User: The target is the sulfur carrier protein ThiS from Vampirovibrio.

Target sequence: MMQLLVNGEPHQVPEATSVQDLLNQLGYEPKAIAVAVDGDFVPKHQYATLALRPAQSVEVLSPMQGG

Starting antibody Fv, with each chain numbered sequentially: VH: QVQLVQSGAEVKKPGSSVKVSCKASGGDIYLGIASWVRQAPGQGLEWMGWILSVIGMLNYAQKFQGRVIITADESSNTAYMELNSLKSEDTAVYYCAKGRILGVRPKSNLSTQVIDIWGQGTMVTVSS VL: DIVLTQTPLSLPVSLGDQASISCRSSQSHVDSNGKNSLHWYLQKPGQSPKLLIYKVSNRYSGVPDRFSGSGSGTDFTLKISRVEAEDLGVYFCSQFSDSQTPTFGAGTKLELK

Computed backbone of the complex, before any changes:
Amino acid sequence: MMQLLVNGEPHQVPEATSVQDLLNQLGYEPKAIAVAVDGDFVPKHQYATLALRPAQSVEVLSPMQGG
Amino acid sequence: QVQLVQSGAEVKKPGSSVKVSCKASGGDIYLGIASWVRQAPGQGLEWMGWILSVIGMLNYAQKFQGRVIITADESSNTAYMELNSLKSEDTAVYYCAKGRILGVRPKSNLSTQVIDIWGQGTMVTVSS
Amino acid sequence: DIVLTQTPLSLPVSLGDQASISCRSSQSHVDSNGKNSLHWYLQKPGQSPKLLIYKVSNRYSGVPDRFSGSGSGTDFTLKISRVEAEDLGVYFCSQFSDSQTPTFGAGTKLELK
Repeated sequence: MMQLLVNGEPHQVPEATSVQDLLNQLGYEPKAIAVAVDGDFVPKHQYATLALRPAQSVEVLSPMQGG
Repeated sequence: QVQLVQSGAEVKKPGSSVKVSCKASGGDIYLGIASWVRQAPGQGLEWMGWILSVIGMLNYAQKFQGRVIITADESSNTAYMELNSLKSEDTAVYYCAKGRILGVRPKSNLSTQVIDIWGQGTMVTVSS
Repeated sequence: DIVLTQTPLSLPVSLGDQASISCRSSQSHVDSNGKNSLHWYLQKPGQSPKLLIYKVSNRYSGVPDRFSGSGSGTDFTLKISRVEAEDLGVYFCSQFSDSQTPTFGAGTKLELK
């Protein structure tokens, strides 16, 4: 298990958790969102393969319409 | 290395419009945050708005709402800012810029950011 | 809107001097992590602004360690321990919080005596 910051809050996830795995764990639908890792946006085609590292900051942006 | 190259200087008459382009290299403008900031001669910096095109998210400063249109084109890797109904007070250098996200406010389109990469600026002169 | 007031507006120095520039905000502007979203830029004549310090005290990549930022609440300071010729220009503070329209200070011109 490792700790990430997601929208400023600590979250515990398995090591080598991908961006897509994190979104699934948090219940986000992949459409209509953008994900930044340590301030840089990740292309959606990389969500399934980009492994997150301990203490990274993940920001999930969605339209106010409930994303 | 992200680089932002803007279109050349323009001279416009009051009441007309200007559209400034900002071509990115070394990064994807459509995926990232593109901001526009202007600086009137001898004055400070004024934020105009930003776009995150990949999810259609826009935020305009209230002062420019209704006059400014910020867009981006993925195929050309170019952002645009169009300012309509120009007045002499709109004479300024217009900068495109790349932002980084520092935090997101839950249930909001508002985010904490920092602008880290700036284009070279485009002088727009509005005179009769 | 949050007003950022910089003092002094002009700061004459000799090379090698310490320099201190103040930025005071009209209200608090903490981000979603409880930190202030205050940044510092340098604009040299004929150039676009360049980021120096973000989130109060973090030096941006490539910025020499003679630059330091500090502050909390509504009062913030940029310090230059030993001014070099390349440091001359106009310094702006900026806030880009998640609750307010982004704003900039009016600038402080660092210039030779």

Reply: All structures described here, and every gain, loss or lack of change in binding, are computational estimates rather than measurements.

User: What happens with heavy-chain L52I and G103D?

Reply: Predicted binding is reduced. Leu52 in CDR-H2 originally rests against the target's Phe41, and Gly103 in CDR-H3 grazes its Glu59. The variant cannot be placed reliably, so its contacts are unknown. An aspartate near Glu59 could cause charge repulsion, but either change may be responsible. The starting sequence remains the working design.

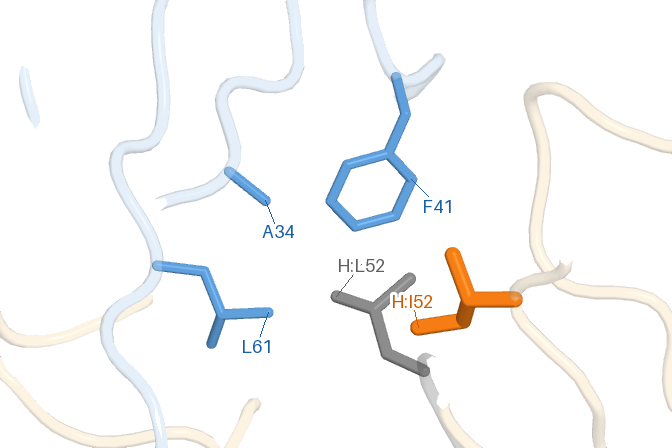
Heavy-chain L52I near the target's Ala34, Phe41 and Leu61, with the old side chain gray, the new one orange and target residues blue. Here and below, any dashes link polar atoms that lie close in one sampled model; some don't hold up in repeat predictions, and the text doesn't count them.

User: And heavy-chain R100K with S111L?

Reply: This pair improves predicted binding and becomes the working design. In CDR-H3, Lys100 keeps arginine's salt bridge to the target's Asp40 and its contact with Gly39, while giving up a hydrogen bond to the Asp38 backbone. Leu111 brushes the target's Leu61, where serine had no lasting contact. Heavy-chain Ile101 also gains a backbone-to-backbone hydrogen bond with Gly39. The loop may sit better, though neither change can be credited alone.

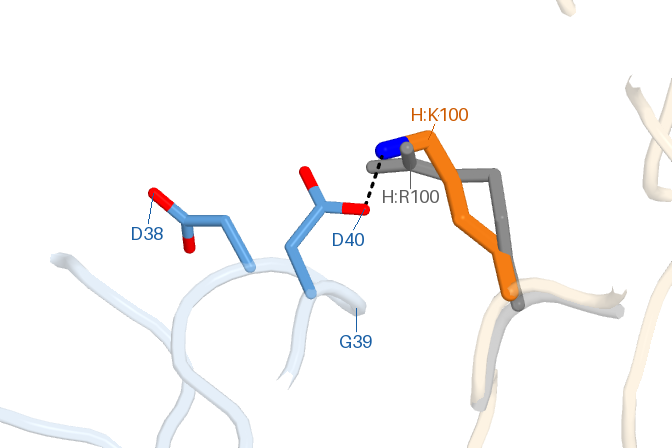
Heavy-chain R100K beside the target's Asp38, Gly39 and Asp40.

User: What about heavy-chain P106F with light-chain V56I?

Reply: Predicted binding is essentially unchanged, and neither is kept. Heavy-chain position 106 in CDR-H3 only skims the target's Asn7, as proline or phenylalanine. Light-chain position 56 in CDR-L2 has no stable target contact either way.

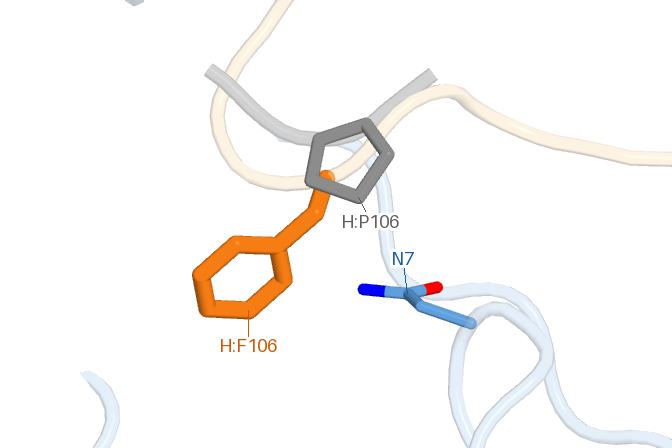
Heavy-chain P106F near the target's Asn7.

User: How do heavy-chain I101V and G103L fare?

Reply: Predicted binding is improved, and both join the working design. The smaller Val101 loses contact with the target's Ala36 but keeps Phe41, Glu59 and the backbone bond to Gly39. Leu103 lies against the target's Asn7, whereas glycine only grazed Glu59.

Other CDR-H3 residues engage too: Val104 forms a backbone hydrogen bond to Asn7, Pro106 settles against Asn7, and Asn109 meets Leu61. Together, the changes seem to seat the loop more fully.

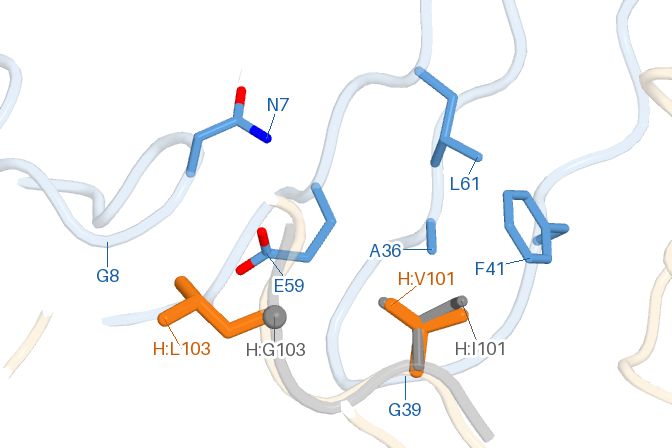
Heavy-chain I101V and G103L among the target's Asn7, Ala36, Gly39, Phe41 and Glu59.

User: What does heavy-chain K98N do?

Reply: It reduces predicted binding and is dropped. Lys98 in CDR-H3 forms a salt bridge with the target's Asp40, while the shorter, neutral asparagine holds no target contact. Heavy-chain Ile33 gains a contact with the target's Phe41, but this apparently cannot replace the charge pairing.

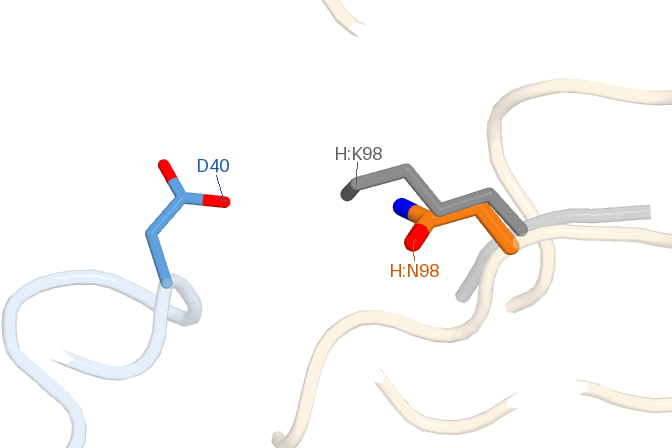
Heavy-chain K98N near the target's Asp40.

User: And heavy-chain L103I with V104M?

Reply: Predicted binding is sharply reduced, so the working design stands. Ile103 gives up leucine's contact with the target's Asn7 and just brushes Glu59. Met104 keeps the backbone hydrogen bond to Glu59 and the contact with Leu61, but loses the bond to Asn7 and the packing against Glu59. Heavy-chain Asn109 also lets go of the target's Leu61 and Ser62 backbone. Both replacements are hydrophobic, so shape is the likelier problem, at either position or both.

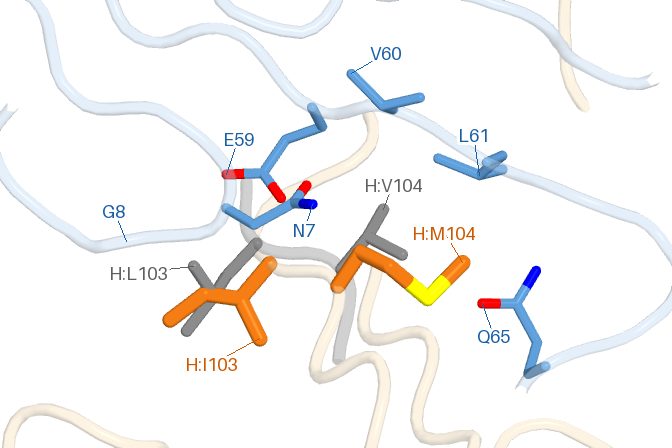
Heavy-chain L103I and V104M near the target's Asn7, Glu59 and Leu61.

User: What comes of heavy-chain I55F?

Reply: Predicted binding is improved, and the change is carried forward. Ile55 in CDR-H2 touches the target's Ala34 and Leu61. Phenylalanine keeps both and reaches the target's Ile33 and Ser62, while heavy-chain Met57 gains contact with Leu61. The broad ring probably covers this largely nonpolar patch more completely.

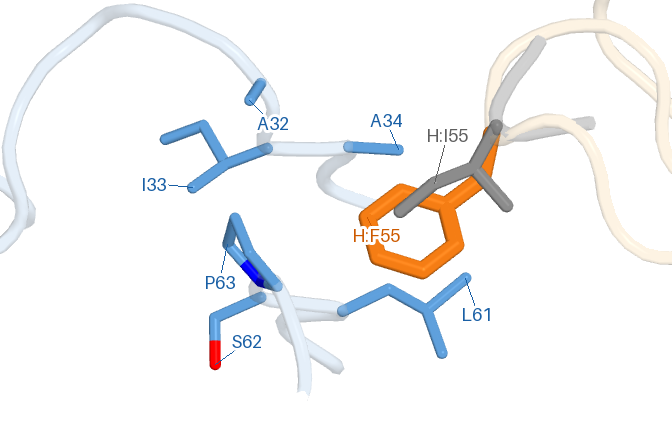
Heavy-chain I55F against the target's Ile33, Ala34, Leu61 and Ser62.

User: How about heavy-chain V104G with light-chain N33Q?

Reply: They greatly reduce predicted binding and are discarded. Gly104 retains the backbone hydrogen bond to the target's Glu59, but loses the one to Asn7 and valine's packing against Glu59 and Leu61. Heavy-chain Val54 also leaves Phe41, and Met57 and Asn109 leave Leu61.

There are new contacts. Light-chain Gln33 in CDR-L1 bonds to the Asn7 backbone and leans on Gly8, which asparagine only grazed. Heavy-chain Lys107 forms a backbone-to-backbone bond with Ser62, and Leu111 meets Leu61. These seem not to offset the lost packing, though the changes' separate effects are unknown.

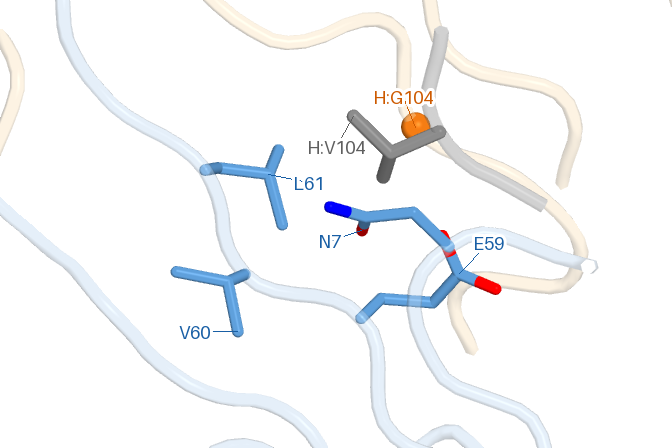
Heavy-chain V104G near the target's Asn7, Glu59 and Leu61.

User: What follows from heavy-chain F55G and L102P?

Reply: Predicted binding is much reduced, no dependable pose emerges, and neither change stays. Glycine removes the ring covering the target's Ile33, Ala34, Leu61 and Ser62. Leu102 makes only slight contact with the target's Glu59, but proline could distort the CDR-H3 backbone. Either could explain the decline.

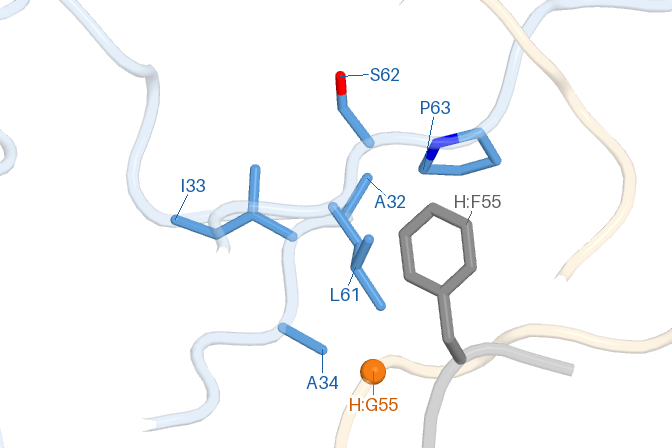
Heavy-chain F55G beside the target's Ile33, Ala34, Leu61 and Ser62.

User: And heavy-chain K107F with S108F?

Reply: The pair strongly reduces predicted binding and is set aside. Both original CDR-H3 residues merely brush the target's Met64, and the variant's placement is too uncertain to assign contacts. Adjacent bulky rings might crowd this edge or reshape the loop.

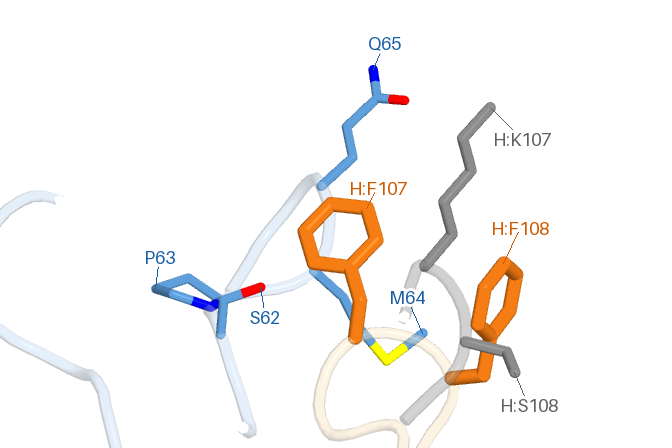
Heavy-chain K107F and S108F, laid onto the earlier design's pose, near the target's Ser62, Pro63 and Met64.

User: What about heavy-chain G32D with L103I?

Reply: Predicted binding is again heavily reduced, with no trustworthy pose, so both are dropped. Gly32 in CDR-H1 has no persistent target contact, though aspartate could disturb its loop. Leu103 normally rests against the target's Asn7. Both variants containing Ile103 fare poorly, which casts suspicion on its branching near the backbone, but each carries another change.

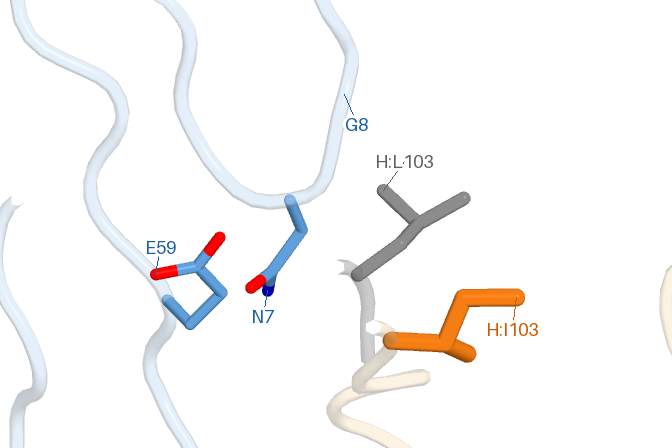
Heavy-chain L103I near the target's Asn7, Gly8 and Glu59.

User: What does heavy-chain S108T do?

Reply: It leaves predicted binding about the same and is not adopted. Serine and threonine both touch the target's Met64 only lightly, so the extra methyl group seems to add little.

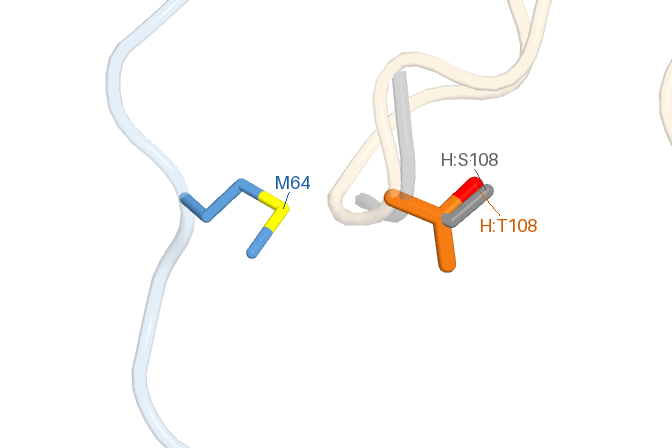
Heavy-chain S108T near the target's Met64.

User: And heavy-chain K107R?

Reply: Predicted binding is reduced, so lysine stays. Both residues are positive and only skim the target's Met64, so the local contacts do not explain the result. Elsewhere, heavy-chain Val54 loses the target's Phe41, and Met57 and Asn109 lose Leu61, suggesting an indirect shift in fit.

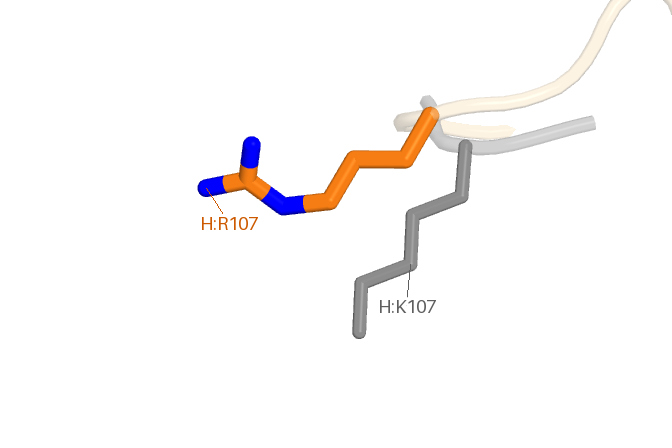
Heavy-chain K107R, with no target residue close enough to be drawn.

User: How does heavy-chain L31Y fare?

Reply: Predicted binding is effectively unchanged, and the working design keeps leucine. Either side chain at this CDR-H1 position rests on the target's Pro43. Heavy-chain Val101 adds a contact with the target's Gly39, without evident benefit.

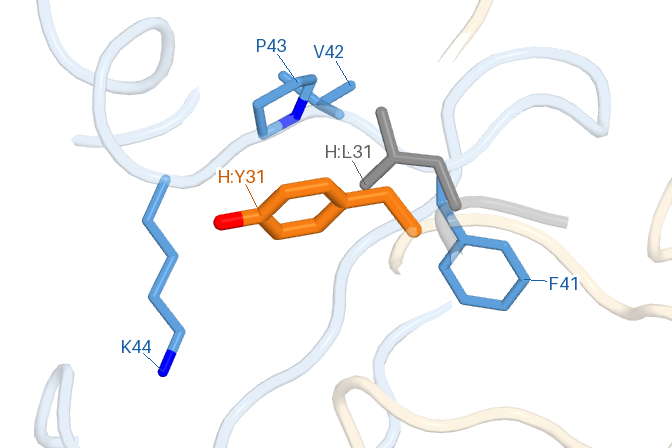
Heavy-chain L31Y near the target's Phe41, Val42, Pro43 and Lys44.

User: What about heavy-chain P106F on its own?

Reply: Here predicted binding is greatly reduced, and proline is retained. Pro106 sits against the target's Asn7, whereas phenylalanine lies on Leu61 and Met64. Heavy-chain Val54 loses Phe41, and Met57 and Asn109 lose Leu61.

The same change was neutral alongside light-chain V56I, when proline hardly reached Asn7. Proline may have become important once the loop settled there, so tolerance in one design need not carry over to another.

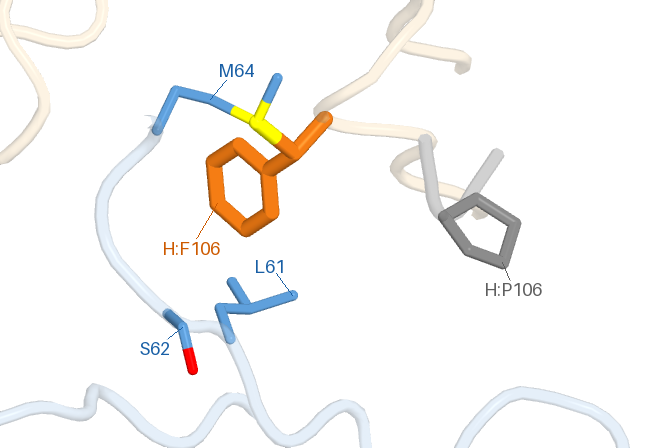
Heavy-chain P106F, with the old binder laid onto the new pose, near the target's Leu61, Ser62 and Met64.

User: Which design is best overall?

Reply: The one carrying heavy-chain I55F, R100K, I101V, G103L and S111L. Its predicted binding is greatly improved over the start, and its modelled interface is moderately confident.

Final sequence: VH: QVQLVQSGAEVKKPGSSVKVSCKASGGDIYLGIASWVRQAPGQGLEWMGWILSVFGMLNYAQKFQGRVIITADESSNTAYMELNSLKSEDTAVYYCAKGKVLLVRPKSNLLTQVIDIWGQGTMVTVSS VL: DIVLTQTPLSLPVSLGDQASISCRSSQSHVDSNGKNSLHWYLQKPGQSPKLLIYKVSNRYSGVPDRFSGSGSGTDFTLKISRVEAEDLGVYFCSQFSDSQTPTFGAGTKLELK

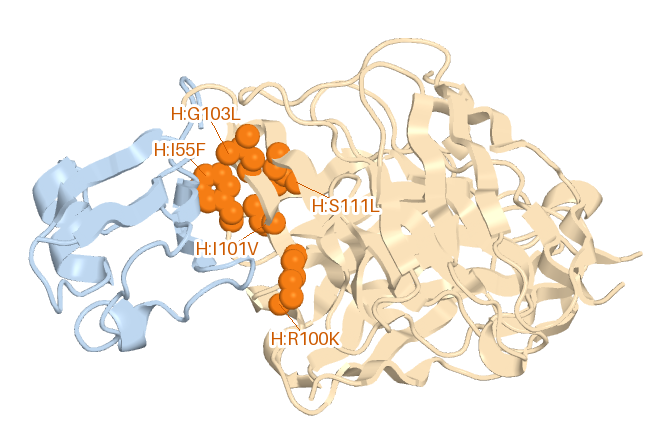
The whole final complex, with the target pale blue, the binder pale orange and side chains that differ from the start as orange spheres.

User: What does this target want from a binder?

Reply: The predictions favor positive charge beside the target's Asp40, supplied by heavy-chain Lys98 and Lys100, and nonpolar cover on its hydrophobic surface. Heavy-chain Phe55 puts an aromatic ring over Ile33, Ala34 and Leu61, with Met57 alongside. Heavy-chain Leu52, Val54 and Val101 meet Phe41, while leucine or tyrosine at 31 suits Pro43.

They also favor a closely fitted CDR-H3: Val101 and Val104 make backbone bonds to the target's Gly39, Asn7 and Glu59, Leu103 and Pro106 rest against Asn7, and Asn109 bonds to the Ser62 backbone.

In this heavy chain, the predictions argue against asparagine at 98, phenylalanine at 106 and arginine at 107. Less certainly, because the changes came in pairs, they disfavor glycine at 55 or 104, methionine at 104, aspartate or isoleucine at 103, proline at 102 and bulky rings at 107 and 108.